# Designing a minibinder for adenine phosphoribosyltransferase

The target is adenine phosphoribosyltransferase from Kazachstania.

Target sequence: MSIEANAIELKNALNKYPNFPKEGILFEDFLPIFTKPELFQKLIDCFKMHLQEKFGDKKIDFVVGLESRGFLFGPTLALALDAGFVPIRKIGKLPGECVKATYEKEYGVDEFEMQKNAIPKNANVVIVDDIIATGGSAEAAGNLIQQVGANILEFDFVMELDFLHGRDKLQAPTFTLLKDQTEALKN

Starting binder: QDENEKATLEEFRRLARRMFPDYDDEVIEHLEKIFERNGEMTRKEVLAFLSYAAQALYFDELLNQ

Backbone model:
Amino acid sequence: MSIEANAIELKNALNKYPNFPKEGILFEDFLPIFTKPELFQKLIDCFKMHLQEKFGDKKIDFVVGLESRGFLFGPTLALALDAGFVPIRKIGKLPGECVKATYEKEYGVDEFEMQKNAIPKNANVVIVDDIIATGGSAEAAGNLIQQVGANILEFDFVMELDFLHGRDKLQAPTFTLLKDQTEALKN
Amino acid sequence: QDENEKATLEEFRRLARRMFPDYDDEVIEHLEKIFERNGEMTRKEVLAFLSYAAQALYFDELLNQ
Repeated sequence: MSIEANAIELKNALNKYPNFPKEGILFEDFLPIFTKPELFQKLIDCFKMHLQEKFGDKKIDFVVGLESRGFLFGPTLALALDAGFVPIRKIGKLPGECVKATYEKEYGVDEFEMQKNAIPKNANVVIVDDIIATGGSAEAAGNLIQQVGANILEFDFVMELDFLHGRDKLQAPTFTLLKDQTEALKN
Repeated sequence: QDENEKATLEEFRRLARRMFPDYDDEVIEHLEKIFERNGEMTRKEVLAFLSYAAQALYFDELLNQ
């Protein structure tokens, strides 16, 4: 089944909670995708097929997932690609020597870190998270990968708030599976 | 009110305070900076942004607390 057909099925599986937490808000919950093995497999297959079509002649050495929702599917995608998985976490949560980068999030400023020796120089990586909004967290993740001298092939997201133009500041191309998030109306 | 019309700062501020009633002014100020930096968001776009911000904050509090 095509990426487009699977993306439609995955989008239809989102839970939508109109008027939560307040009137006029449509709360979109993508966690139900993970409770059904067939949907979770389709999510992984979509990213795998995309990456193999685009980078089929390059080894993808690592999938790098951002805390915490990139951890939900990053390791599974890494296994599907025969790649390693490396987490990026908020400061103070990883042992050993780390590289660090600051980022602006929607409600403040924070720092990310990654273990310095987890990814060797010149490795090919794909950075993943659930959603790109302002792009601050993804840009910081890209900064960490560049600090260790690795190559960012692509940033992959499930969802995107395209009106925030977060992808414009990223260090590599972006792929978003479920791109039409600005069309949602409350029901 | 037409959802495709541009939201004013006052409309944004009102919605943000309603959605984040228990948060201090620093949180609201960060949200306002993002609103102002991204030009003129439509009312639909403001709702999408604030919905995302609410979800992100909720998960961060659950997972980091």

All structures and binding effects here are computed, not measured, and may be mistaken.

## Binder helices 1 and 3

Q: In step 1, is the binder predicted to tolerate Arg18Gln/Phe59Gln without loss of affinity?

A: Yes, predicted affinity is about unchanged, and the starting design remains the current lead. In helix 1, either side chain at position 18 only grazes target Glu23. In helix 3, position 59 trades ring contact with target Arg69 for a hydrogen bond to target Ser68, suggesting that the ring is dispensable.

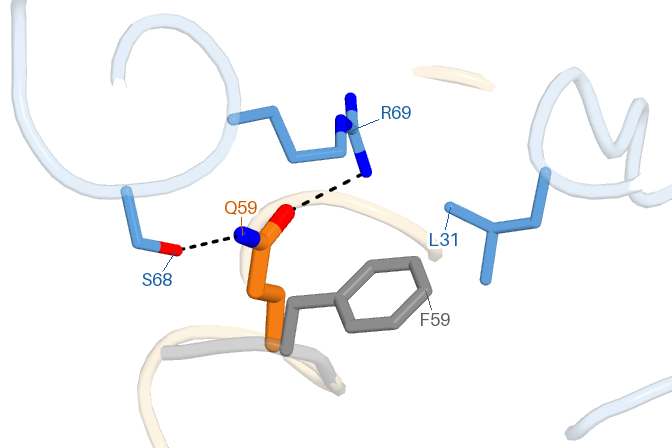
Phe59Gln near target Ser68 and Arg69, with the old side chain gray, the new one orange and target residues blue. The close-ups each come from a single predicted structure, whose polar contacts are dashed; the text counts only contacts that most of the models share.

Q: In step 2, is the Met19Leu/Ser51Asn/Gln55Asn variant expected to bind less well than the current lead?

A: No, about as well in the prediction, and it is not kept. Leu19 retains target Ile25 and adds Gly24. In helix 3, Asn51 and Asn55 hydrogen-bond to the backbones of target Leu26 and Glu28, respectively. New hydrogen bonds may gain little when they merely replace bonds to water.

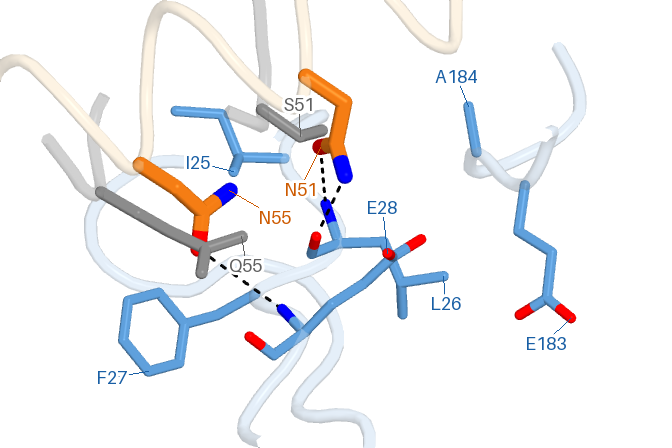
Gln55Asn and Ser51Asn beside target Leu26, Phe27, Glu28 and Ala184.

## Helix 2 and the surface around target Phe163

Q: In step 3, is Ile34Arg/Glu45Tyr/Asn64Lys a predicted gain-of-affinity combination?

A: No, it sharply reduces predicted affinity and is discarded. The variant cannot be placed reliably on the target. Previously, Ile34 in helix 2 touched target Glu106 and Thr134, while in helix 3 Glu45 lay against target Phe163 and Asn64 hydrogen-bonded to target Lys93. A long, charged arginine may fit poorly at 34, but any of the three could be responsible.

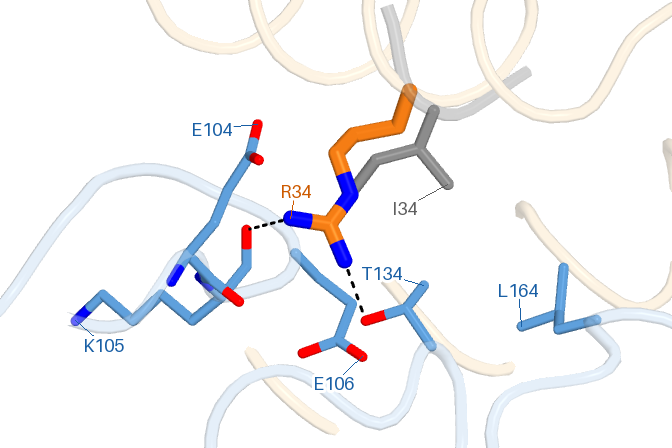
Ile34Arg near target Glu106 and Thr134.

Q: In step 4, is Asn38Asp/Met41Phe tolerated without loss of predicted affinity?

A: No, predicted affinity falls, and the current lead stands. The binding arrangement becomes uncertain. Asn38 in helix 2 had rested on target Leu164, and Met41 in the following loop on target Phe163. This hydrophobic patch may disfavor a charge at 38 or a rigid ring at 41.

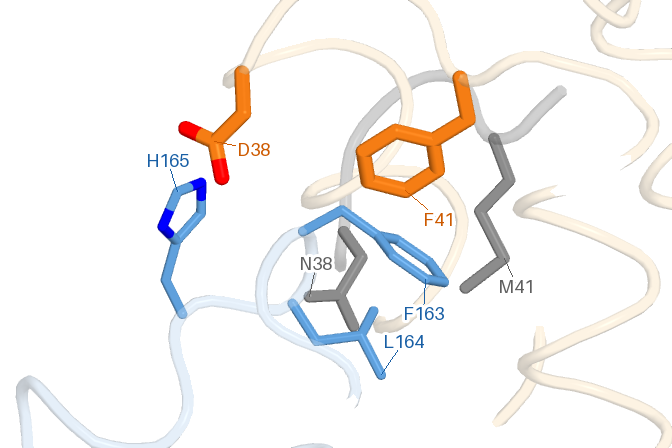
Met41Phe and Asn38Asp beside target Phe163 and Leu164.

Q: In step 5, is the Asn38Val/Leu57Ala variant expected to bind less well than the current lead?

A: No, it is predicted to bind better and becomes the current lead. Val38 keeps the contact with target Leu164, plausibly a better match than a polar amide. Ala57 in helix 3 still touches target Tyr107 despite its smaller size, and binder Tyr58 now reaches target Phe20. Neither substitution can be credited alone.

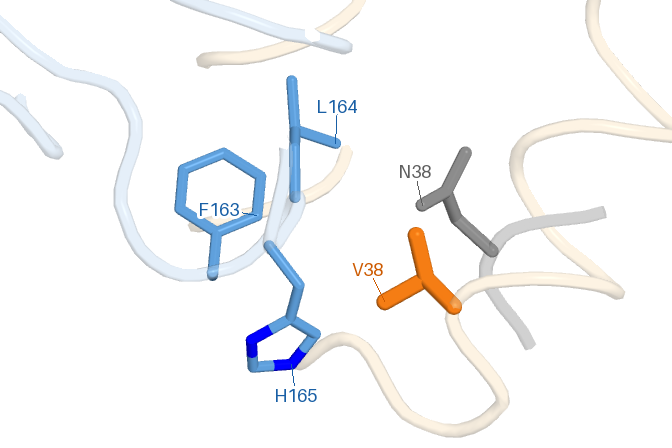
Asn38Val beside target Phe163, Leu164 and His165.

Q: In step 6, is Ile34Val/Ala48Ile a predicted gain-of-affinity pair?

A: Yes, predicted affinity improves, and both are carried forward. Val34 keeps target Thr134 but releases Glu106, which forms a backbone hydrogen bond with binder Leu31. In helix 3, Ile48 keeps target Phe163 and reaches Leu185 in place of Thr182. Trimming one side chain while enlarging another may seat the helices better.

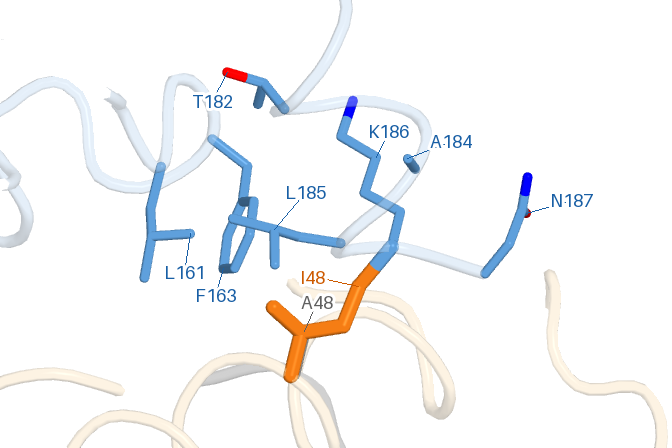
Ala48Ile among target Phe163, Thr182 and Leu185.

Q: In step 7, is Leu31Ile/Lys33Arg/Val38Ile tolerated without loss of predicted affinity?

A: No, predicted affinity drops, so these helix 2 substitutions are left behind. Ile31 keeps target Tyr107 but loses both packing and the backbone hydrogen bond with target Glu106, while binder Val34 leaves target Thr134. Position 33 has no stable partner either way, and Ile38 still meets target Leu164. Isoleucine's branching near the backbone may shift the helix.

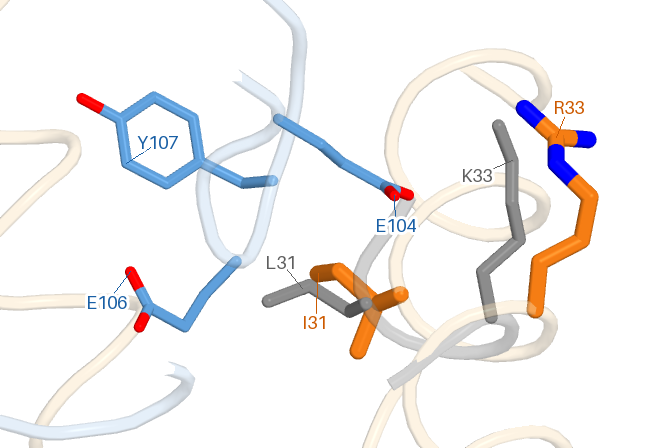
Leu31Ile and Lys33Arg near target Glu104, Glu106 and Tyr107.

## Helix 3 and the target loops beside it

Q: In step 8, is the Glu45Ile/Tyr52Phe/Ala57Tyr variant expected to bind less well than the current lead?

A: Yes, far less well in the prediction, and it is dropped. No dependable complex emerges. Tyr52 had nestled among target Glu106, Ile131, Ala133 and Leu161, and phenylalanine lacks its hydroxyl. That loss could matter, as could a bulky ring at 57 beside target Tyr107 or branching at 45 beside target Phe163.

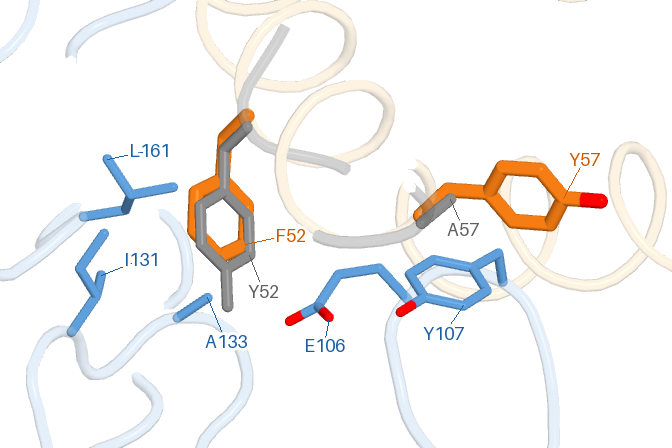
Tyr52Phe and Ala57Tyr with target Glu106, Tyr107, Ile131, Ala133 and Leu161.

Q: In step 9, is Glu45Pro/Phe49Ile/Ala54Ile a predicted gain-of-affinity combination?

A: No, predicted affinity falls steeply, and the current lead stays. The variant's placement is uncertain, so explanations are tentative. Proline can distort a helix, and Ile49 removes a ring that spanned target Glu106, Phe163 and Leu164. Ile54 adds bulk where alanine touched target Ile25.

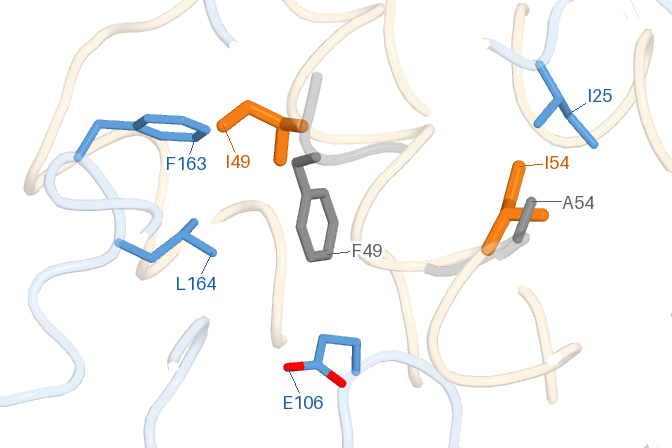
Phe49Ile and Ala54Ile, overlaid on the earlier design's pose, near target Ile25, Glu106, Phe163 and Leu164.

Q: In step 10, is Met19Leu/Ala54Tyr/Gln55Val tolerated without loss of predicted affinity?

A: Yes, and predicted affinity even improves, making this the current lead. Tyr54 extends beyond target Ile25 to Pro21 and Lys22. Val55 keeps target Phe27 but gives up a hydrogen bond to the Glu28 backbone. Binder Arg18 and Leu19 gain backbone hydrogen bonds to target Lys22. Broader nonpolar coverage of this loop may explain the gain.

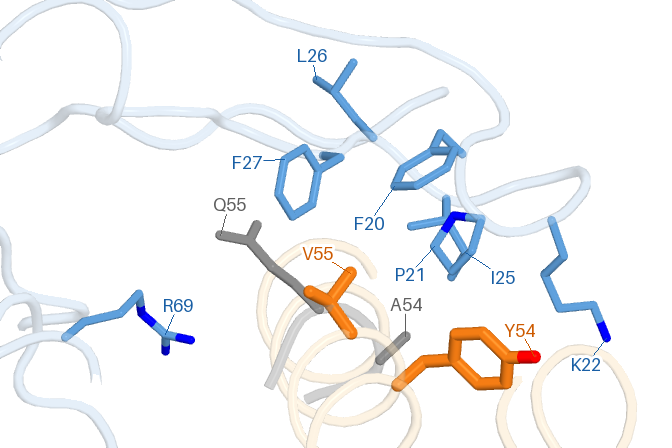
Gln55Val and Ala54Tyr against target Pro21, Lys22, Ile25 and Phe27.

Q: In step 11, is the Arg18Asn/Leu19Phe/Tyr54Phe variant expected to bind less well than the current lead?

A: No, predicted binding is similar, and it is not adopted. Positions 18 and 19 keep their backbone bonds to target Lys22, though Phe19 loses target Gly24. Phe54 covers the same target residues as tyrosine, suggesting that the hydroxyl is unnecessary here.

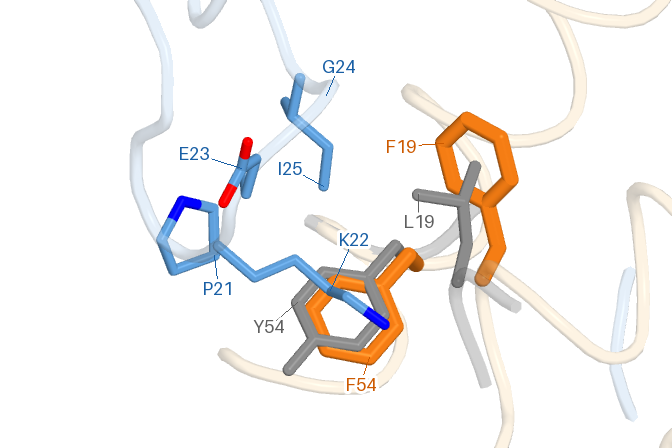
Leu19Phe and Tyr54Phe along the target loop from Pro21 to Ile25.

Q: In step 12, is Phe49Tyr/Tyr54Lys a predicted gain-of-affinity pair?

A: No, it reduces predicted affinity and is set aside. Tyr49 keeps its neighbors and adds a hydrogen bond to the backbone of target Glu106. Lys54, however, loses target Pro21 and Lys22, and binder Leu19 and Ala56 lose backbone bonds to the target. Lysine may cover the loop poorly and repel target Lys22, although Tyr49 could share the cost.

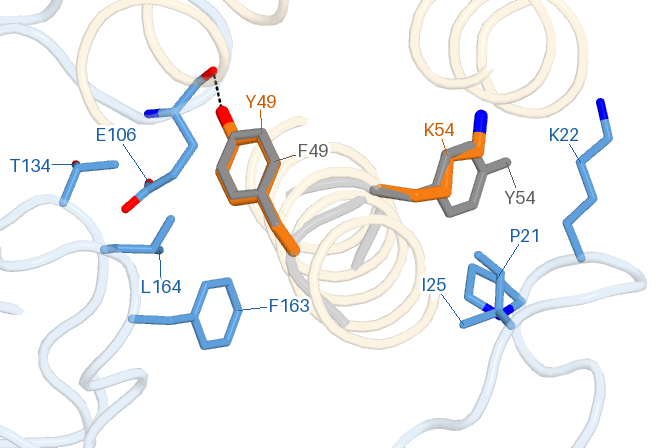
Phe49Tyr and Tyr54Lys near target Pro21, Lys22, Ile25, Glu106 and Phe163.

Q: In step 13, is Glu45Asp/Ile48Phe/Ala56Phe tolerated without loss of predicted affinity?

A: No, the predicted loss is large, and none is kept. Asp45 still touches target Phe163. Phe48 gains target Leu185 but loses Leu161, Glu183 and Ala184. Phe56 touches target Tyr107 without alanine's backbone hydrogen bond. The rings may be too bulky for these sites, and aspartate also favors helices less than glutamate does.

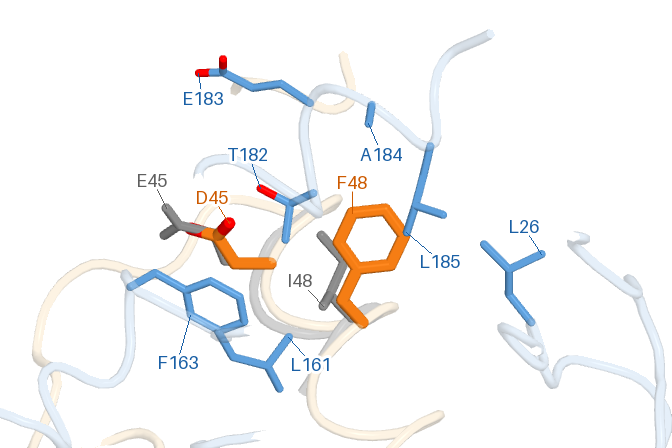
Ile48Phe and Glu45Asp near target Leu161, Phe163 and Thr182 through Leu185.

## Around target Arg69 and Tyr107

Q: In step 14, is the Ser51Asn/Phe59Glu/Leu63Glu variant expected to bind less well than the current lead?

A: No, it is predicted to bind better and becomes the current lead. Glu59 exchanges ring contact with target Phe27 for a salt bridge to Arg69. Glu63 hydrogen-bonds to target Ser68, which leucine only brushed, despite the nearby negative charge of target Glu67. Asn51 trades target Ile25 for Ala184 and a hydrogen bond to the Leu26 backbone. Since Asn51 and a neutral Gln59 appeared in earlier variants without benefit, charge pairing is a plausible but unproven contributor.

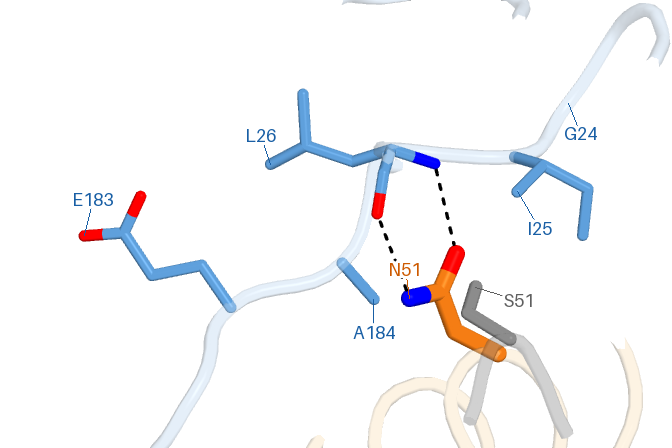
Ser51Asn beside target Ile25, Leu26 and Ala184.

Q: In step 15, is His30Phe/Glu45Gln/Tyr58Trp a predicted gain-of-affinity combination?

A: No, predicted affinity is about unchanged, so the current lead holds. Phe30 in helix 2 adds target Glu104 and Val109 to Tyr107 and Gly108. Trp58 adds target Phe20 to Pro21, and Gln45 stays against target Phe163. The contacts do not explain why this wider coverage brings no gain.

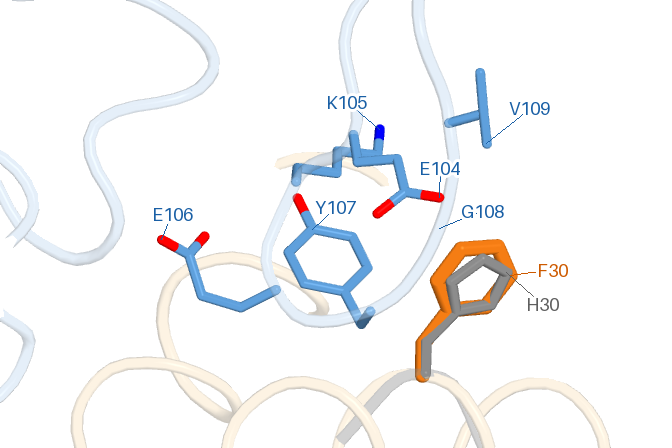
His30Phe beside target Glu104, Tyr107, Gly108 and Val109.

Q: In step 16, is Glu45Leu/Ala56Lys tolerated without loss of predicted affinity?

A: Yes, with predicted affinity much the same, though it is not carried forward. Leu45 meets target Phe163 as glutamate did, so charge seems unnecessary there. Lys56 loses the backbone bond to target Tyr107 and only skims that residue, suggesting that this bond is not essential.

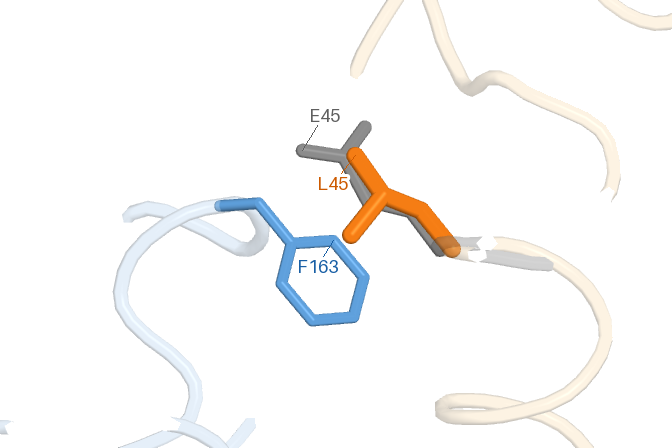
Glu45Leu against target Phe163.

Q: In step 17, is the Ala56Arg/Tyr58Trp variant expected to bind less well than the current lead?

A: No, about equally well in the prediction, and the current lead is retained. Arg56 preserves the interactions with target Tyr107 and forms a salt bridge to target Asp130, but approaches the positive target Arg69. Attraction and repulsion may cancel. Trp58 again reaches target Phe20.

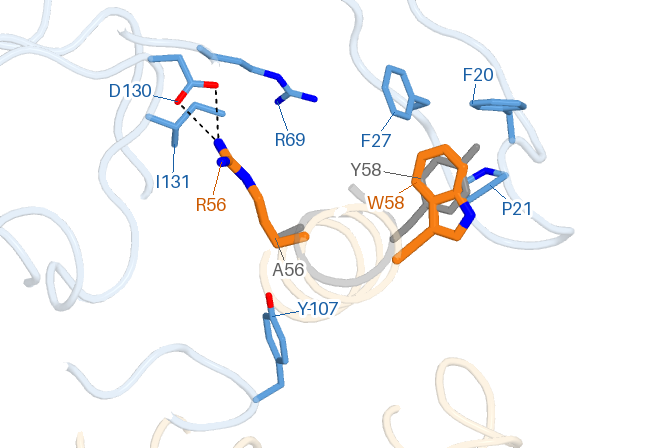
Ala56Arg and Tyr58Trp with target Phe20, Pro21, Arg69, Tyr107 and Asp130.

## What this target wants from a binder

The best design comes from step 14 and also carries the substitutions of steps 5, 6 and 10. It is predicted to bind far better than the starting design, with a confidently modelled interface.

Final binder: QDENEKATLEEFRRLARRLFPDYDDEVIEHLEKVFERVGEMTRKEVLIFLNYAYVAAYEDELENQ

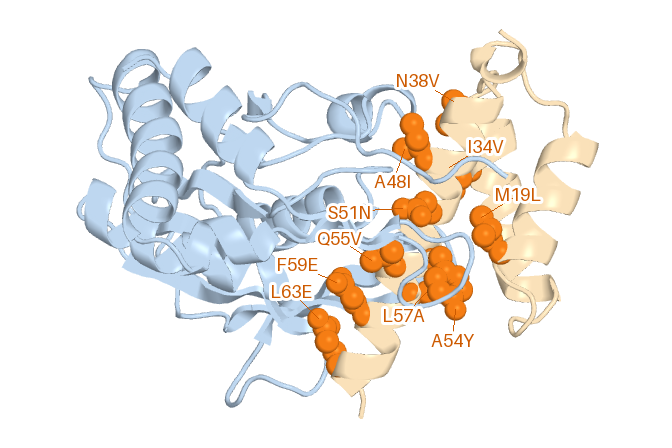
The final complex, with the target pale blue, the binder pale orange and side chains that differ from the start as orange spheres.

Helix 3 carries most of the interface. Because substitutions came in groups, individual preferences are inferences. The predictions favor Ile48 and Phe49 against target Phe163, and Tyr52 among target Glu106, Ile131, Ala133 and Leu161. They favor an aromatic ring at 54 over target Pro21, Lys22 and Ile25, and compact nonpolar side chains at 55 and 57, facing target Phe27 and Tyr107. Helix 2 does best with Leu31 by target Tyr107 and valines at 34 and 38, against target Thr134 and Leu164.

The end of helix 3 suits acidic side chains: Glu59 pairs with target Arg69, Asp60 pairs with target Lys90 and Lys105, and Glu63 hydrogen-bonds to target Ser68. Binder positions 18, 19, 30 and 58 accept the alternatives tried, while 45 accepts glutamate, glutamine or leucine.

The predictions argue for caution with charge at binder positions 34, 38 and 54, rings at 48, 56 and 57, proline within helix 3, and any replacement of Leu31, Phe49 or Tyr52. They favor side chains that fit the local shape and charge, since extra contacts alone often leave predicted affinity unchanged.